# A nanobody against a DUF2283 domain-containing protein

The target is a DUF2283 domain-containing protein from Archaea.

Target sequence: MAEEKTPMGAVKTRIPLYSAGFDEKGHILLCEEGICLKTDEESVKVPYSYVKEVQKVKDLPLAKVLVAIELYDQVGAKVNVEVGMADMHYNELKRACGK

Starting nanobody, numbered sequentially along the chain: QVQLQESGGGLVQPGGSLRLSCAASGSISSNNEMGWYRQTPGNQRELVATISSRGTTNYADSLKGRFTISRENAENTVYLQMNSLKPEDTAIYYCKYDKIISPYIDIFYWGQGTQVTVSS

Structure prediction before any mutation:
């Protein structure tokens, strides 16, 4: 796996984000210092301390879950994210953010 | 990221009208949906109305005919015209900006809320 440089440090884990059709439409990178979220329309890179909530909204088919993430961006704006991911990645995201 | 600035709330008598405004700034997406939700103490936020960047509107069934949503795309501003107001319309009204990406991939922003109070 190629080492990826980010403003939040080296990438430890890549979490694919899935649409209702189960196509990957984005990802979250769990990095040394924080997370990097990328979709077609949004790119958010923040320290772990800026992540305020990580909660399961509901179960989805095929061992996936809908996850709600509340975070603050670099200018202090509150960003609300609801994304589908594998349930094992949700658990990993929670642990990384200390939630 | 997106910042929302709401205005137009206040105190009004039953039967009166108010017009709410919400201006979005920052990293505006080409495909988006803006709208209004309202909330009373002890309850979840409920849909009032939405309007897409292409102009498609949606209204809560109970509010159809009294409330009209519109938008000015050049200003990234959405408006809610509220007519024939009733005491049960009293709530905090929140603007929402939703980047429309895919089902189960949503990134959205809320305004701070503006109080609407309908009482004699």
């Amino acid at each position: 796996m190629a080492e990826e440089k980010t403003p939040m440090g080296a990438v430890k884990t890549r979490i694919p984000l899935y649409s209702a059709g189960f196509d990957e439409k984005g990802h979250i990178l769990l990095c040394e210092e924080g997370i990097c979220l990328k979709t077609d329309e949004e790119s958010v890179k923040v320290p772990y301390s800026y992540v305020k909530e990580v909660q399961k909204v509901k179960d989805l088919p095929l061992a996936k879950v809908l996850v709600a993430i509340e975070l603050y961006d670099q200018v202090g704006a509150k960003v609300n994210v609801e994304v589908g991911m594998a349930d094992m990645h949700y658990n990993e995201l929670k642990r990384a953010c200390g939630k | 990221q997106v910042q929302l600035q709401e205005s137009g709330g206040g105190l009004v008598q039953p039967g009166g009208s108010l017009r709410l405004s919400c201006a979005a700034s920052g990293s505006i997406s080409s495909n988006n949906e803006m709208g209004w939700y309202r909330q009373t103490p002890g309850n979840q936020r409920e849909l009032v109305a939405t309007i897409s960047s292409r102009g498609t509107t949606n209204y809560a069934d109970s509010l159809k005919g009294r409330f009209t949503i519109s938008r000015e795309n050049a200003e990234n501003t959405v408006y809610l015209q509220m007519n024939s107001l009733k005491p049960e319309d009293t709530a905090i009204y929140y603007c929402k900006y939703d980047k429309i990406i895919s089902p189960y991939i949503d990134i959205f922003y809320w305004g701070q809320g503006t109080q609407v109070t309908v009482s004699s």

Every structure and outcome here is a computed prediction, not a laboratory measurement.

## CDR3 between target K25 and E82

When introduced into this binder, I105V has essentially no effect on predicted binding. The isoleucine, in the CDR3 loop, rests against target L17, Y18, S19 and K25, whereas the smaller valine keeps only K25. New contacts from binder S102 to target K25 and from binder Y104 to target K58 may compensate. The starting design remains the current lead.

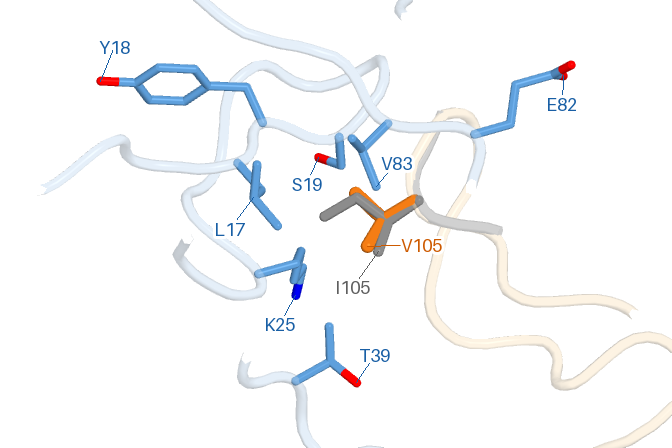
I105V near target L17, Y18, S19 and K25, with the old side chain gray, the new one orange and target residues blue. Only one of the repeated predictions is pictured each time, with dashes for its possible hydrogen bonds; a bond that most other predictions lack is treated as absent in the text.

Should the binder carry I105V/D106N/F108S, its affinity is predicted to rise. D106 places a negative charge beside target E82, and asparagine removes that charge while preserving the backbone hydrogen bond. S108 gives up the phenylalanine's packing on target N80 and E82 but still pairs with the N80 backbone, and V105 only grazes the target. Relief of repulsion is a plausible cause, though D106N is not tested alone. This variant becomes the current lead.

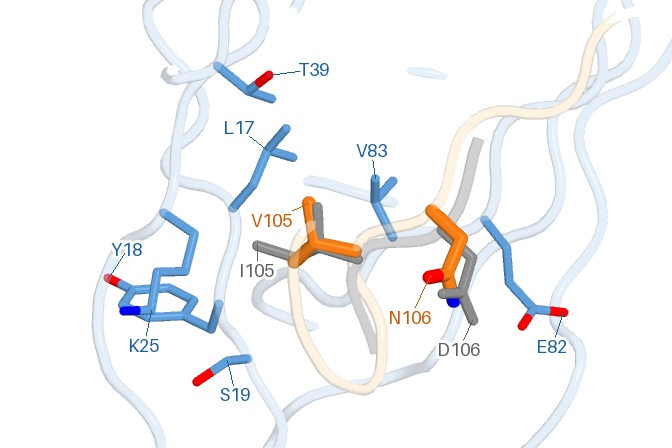
I105V and D106N near target Y18, K25, E82 and V83.

## The surface around target A20 and L60

With I101P/Y104F in place, predicted binding falls sharply. Proline loses the isoleucine's contact with target T39. Phenylalanine, lacking the tyrosine hydroxyl, loses a hydrogen bond to target K58, along with packing on K58 and L66. Binder P103 also loses its backbone bond to target A20, so the loop may be sitting differently.

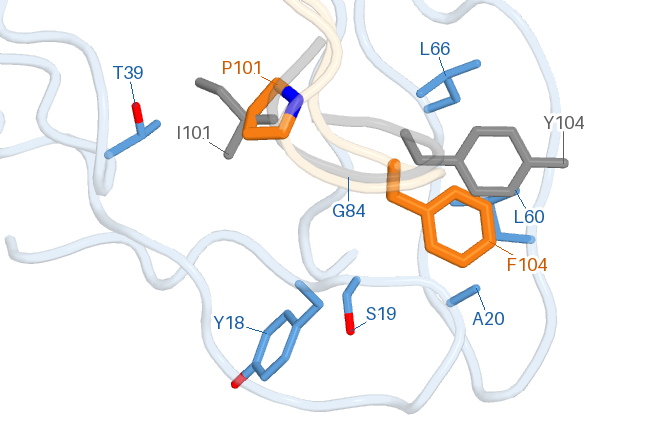
Y104F and I101P with target A20, T39, L60 and L66.

Y104W makes modelled binding about the same, and the current lead stands. Tryptophan keeps the backbone bond to target G84 and the packing on S19, A20, L60 and L66, while trading K58 for Y18, F22 and P61. This partly hydrophobic patch seems to accept another large aromatic ring without rewarding the extra bulk.

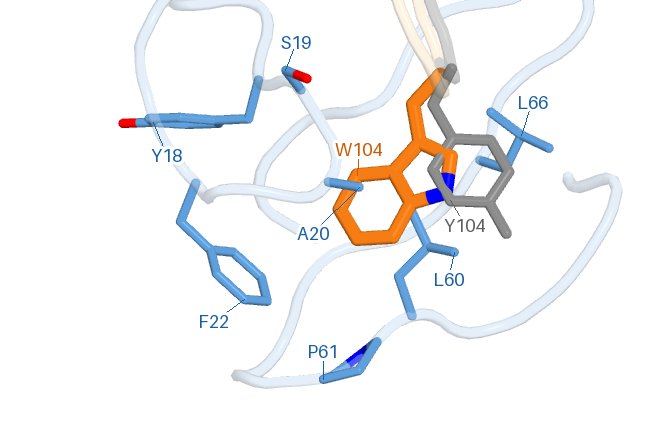
Y104W among target Y18, A20, F22, L60, P61 and L66.

Against the current lead, S102T is predicted to bind more weakly. Serine touches target K25, and threonine keeps that contact while adding S19. The contacts do not explain the decline.

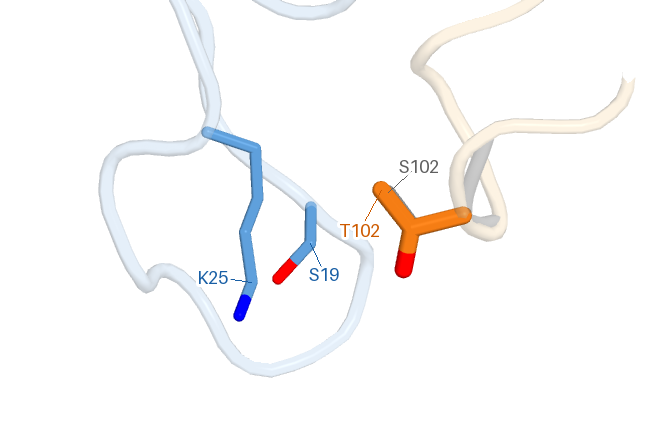
S102T beside target S19 and K25.

## Along the CDR3 loop

For predicted binding, V105R/I107V is very harmful. The valine at 105 lies loosely near target K25 and its neighbours, while I107 presses against target E42 and V81. The variant cannot be placed reliably on the target. A long, charged arginine may fit poorly, or the shorter side chain at 107 may leave a gap.

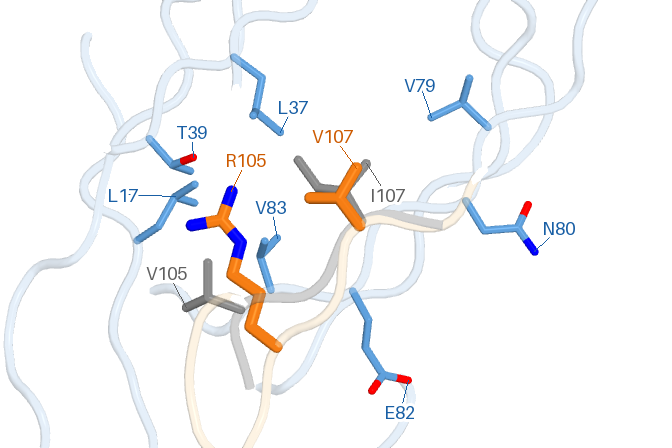
V105R and I107V laid onto the earlier design's pose, near target L17, L37, T39, E82 and V83.

Introducing P103F/Y109A severely impairs predicted binding. In the current lead, P103 pairs with the backbone of target A20, and Y109 hydrogen-bonds to target E42 while resting on V79. No trustworthy arrangement emerges for the variant. Alanine can perform neither of the tyrosine's jobs, but the phenylalanine may contribute to the loss too.

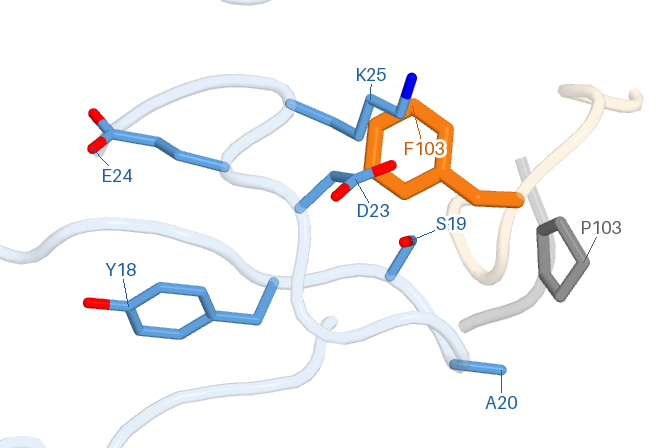
P103F laid onto the earlier design's pose, near target S19, A20, E24 and K25.

If the binder carries Y104K, its affinity is expected to fall steeply. The tyrosine covers target L60 and L66 and hydrogen-bonds to K58, whereas with lysine the binding mode becomes uncertain. Lysine has no broad ring to lay on the leucines and would bring a positive charge toward K58. Set beside the tolerated tryptophan, this suggests a need for an aromatic side chain.

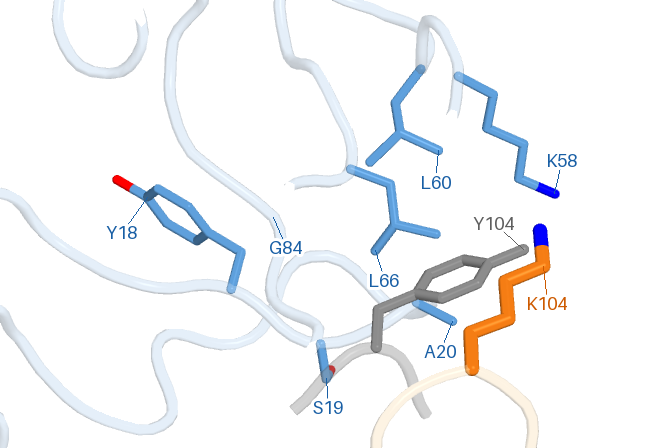
Y104K with target A20, K58, L60 and L66.

With S102D/V105Q/I107W in place, computed binding falls. D102 exchanges target K25 for S19 and A20, hydrogen-bonding to the A20 backbone, and Q105 bonds to the backbone of K25. W107 extends the isoleucine's packing to target L37, V44 and V79. However, binder K99 and P103 lose their bonds to the backbones of target E41 and A20, and binder I101 leaves target T39. The new contacts may come at the expense of the loop's overall fit.

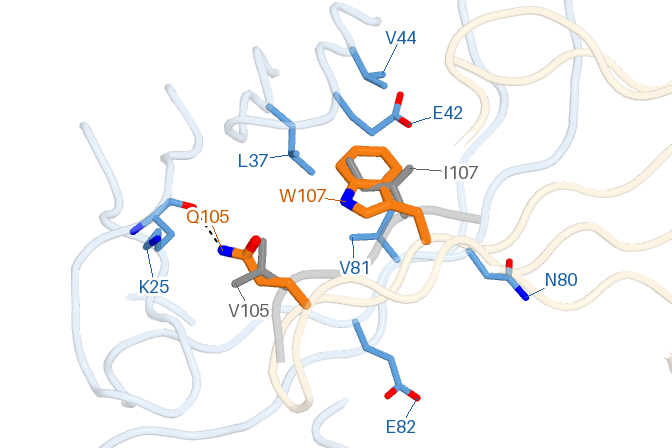
I107W and V105Q with target K25, L37, E42, V44 and V81.

## Target E41 and E42 and the neighbouring loop

K99R makes predicted binding weaker. Lysine forms a salt bridge with target E42 and a hydrogen bond to the backbone of E41. Arginine bridges to both glutamates but loses that hydrogen bond, and the backbone of binder Q1 releases E42. An extra salt bridge need not help, perhaps because exposed charges already interact well with water.

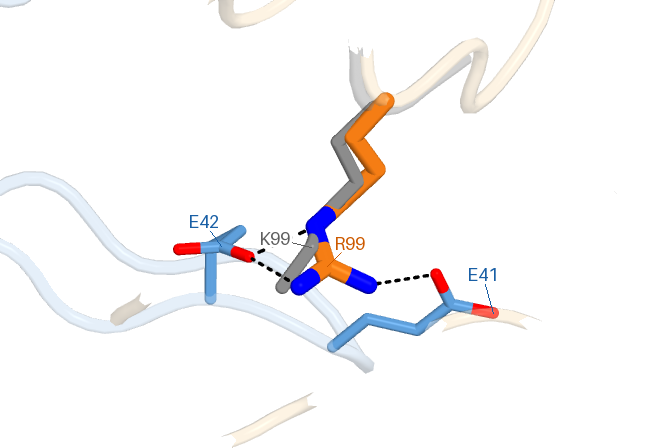
K99R beside target E41 and E42.

Compared with the current lead, Y104S/I107Y/Y109W is predicted to be far weaker. It alters the side chains that cover target L60 and L66, V81, and V79 respectively, and it yields no dependable complex. Losing the ring at 104 is a likely contributor, given the lysine result, though the larger residues at 107 and 109 could also interfere.

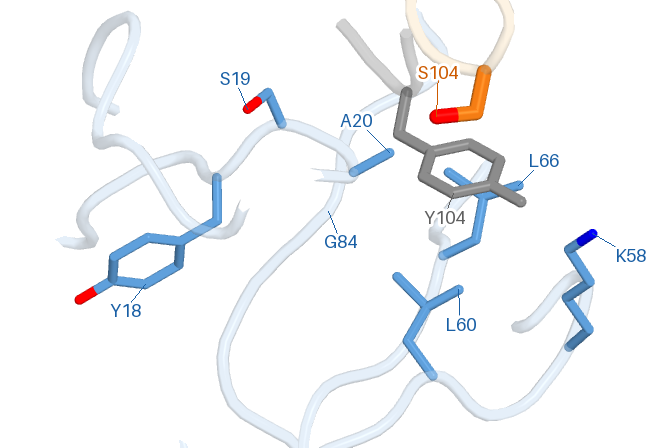
Y104S laid onto the earlier design's pose, near target A20, K58, L60 and L66.

K99R/Y104F is harmful to modelled binding. Arginine again bridges target E41 and E42. Phenylalanine this time retains all of the tyrosine's packing and its backbone bond to target G84, missing only the hydrogen bond to K58. Since K99R alone also lowers predicted binding, this trial does not establish that the hydroxyl matters.

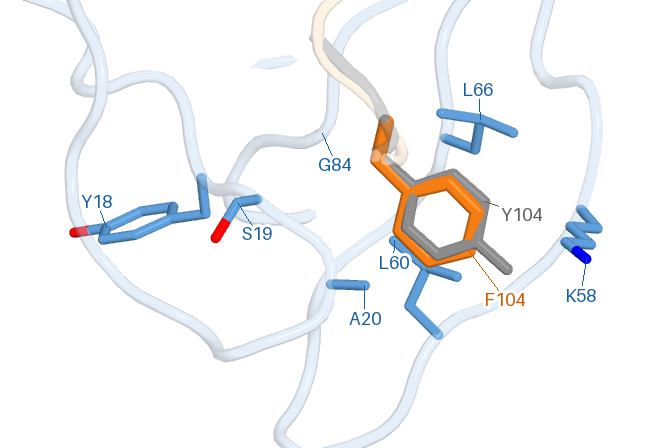
Y104F with target A20, K58, L60, L66 and G84.

When introduced into this binder, D98K improves predicted binding. Neither side chain at this position, near the base of CDR3, makes a lasting contact with the target. Elsewhere, binder N106 gains a hydrogen bond to target E82, and binder P103 settles against target A20. The effect is presumably indirect, through loop shape or a more favorable charge near the target's glutamates. D98K joins the current lead.

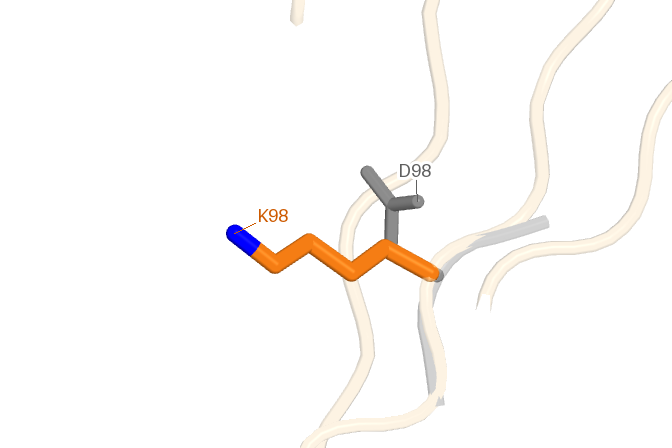
D98K, with no target residue close enough to be drawn.

Should the binder carry K99M/P103E, its predicted affinity rises. Methionine lies against target E42, giving up the lysine's salt bridge and its bond to the E41 backbone. Glutamate keeps the proline's backbone pairing and packing with target A20. The contacts neither explain the gain nor show which replacement supplies it, but the salt bridge is apparently dispensable here. Both replacements are carried into the current lead.

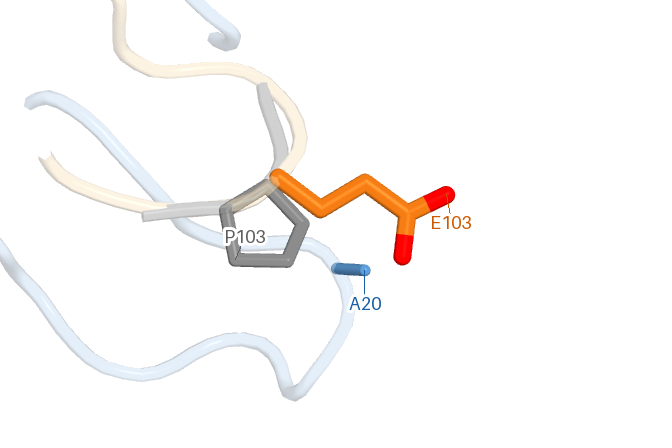
P103E beside target A20.

## The strand around target V79 and V81

With I107N in place, predicted binding drops markedly. Isoleucine sits against target E42 and V81, whereas asparagine only brushes these and the nearby L37, V44, V79 and N80. Binder S27, in CDR1, also loses a hydrogen bond to target E42. A polar amide probably gains too little in this largely hydrophobic site to pay for shedding its water.

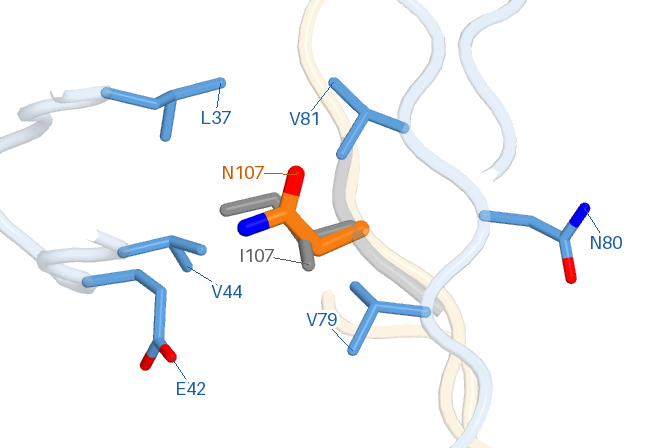
I107N among target L37, E42, V44, V79 and V81.

S108R/Y109K makes computed binding much weaker. R108 keeps the backbone pairing with target N80 and adds a salt bridge to E82. K109 forms a salt bridge with target D73 and touches A77 and V79, but the tyrosine's hydrogen bond to target E42 disappears, as does that from binder S27. The new charge pairs seem unable to make up for these losses, although neither replacement is tested alone.

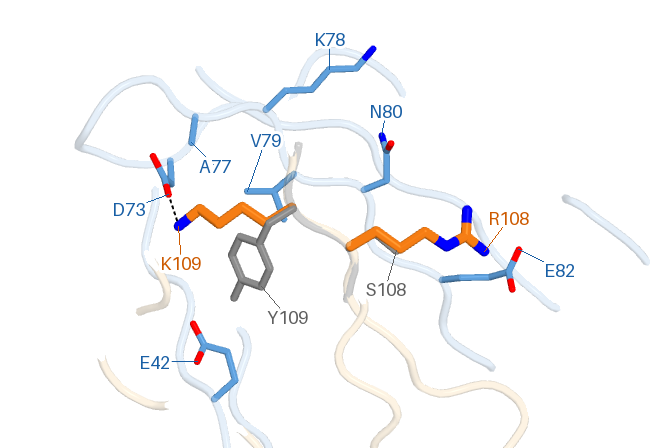
Y109K and S108R with target E42, D73, V79, N80 and E82.

## What this target wants from a binder

The best design overall carries D98K/K99M/P103E/I105V/D106N/F108S. It is predicted to bind far better than the starting nanobody, with a confidently modelled interface.

Final sequence: QVQLQESGGGLVQPGGSLRLSCAASGSISSNNEMGWYRQTPGNQRELVATISSRGTTNYADSLKGRFTISRENAENTVYLQMNSLKPEDTAIYYCKYKMIISEYVNISYWGQGTQVTVSS

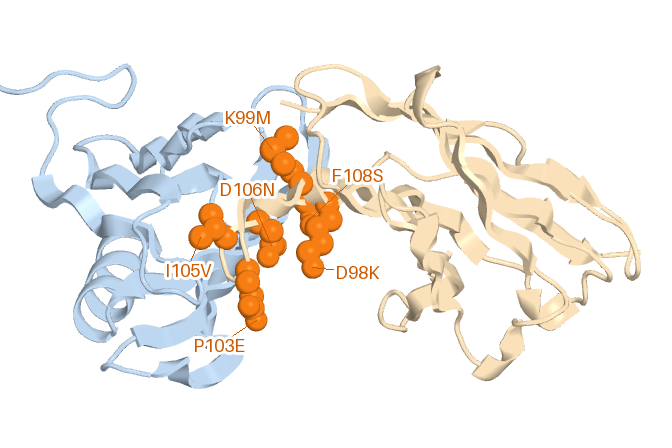
The whole final complex, with the target pale blue, the binder pale orange and side chains that differ from the start as orange spheres.

The predictions favor a CDR3 that pairs its backbone with the target's. Binder positions 103, 104, 106 and 108, followed by framework W110, bond to target A20, G84, E82, N80 and K78 respectively.

On that foundation, they favor a large aromatic residue, tyrosine or tryptophan, at 104 over target L60 and L66, and isoleucine at 107 against target V81. Tyrosine at 109 reaches both target V79 and E42, and every variant that replaces it fares much worse, though always alongside other changes. Serine is preferred to threonine at 102, and lysine to aspartate at 98. Neutral asparagine at 106, facing target E82, and methionine at 99, against target E42, each belong to favorable combinations.

The predictions argue against lysine at 104, asparagine at 107 and arginine at 99. They also caution against adding salt bridges or bulk for their own sake, since several variants gain such contacts and are still expected to bind more weakly.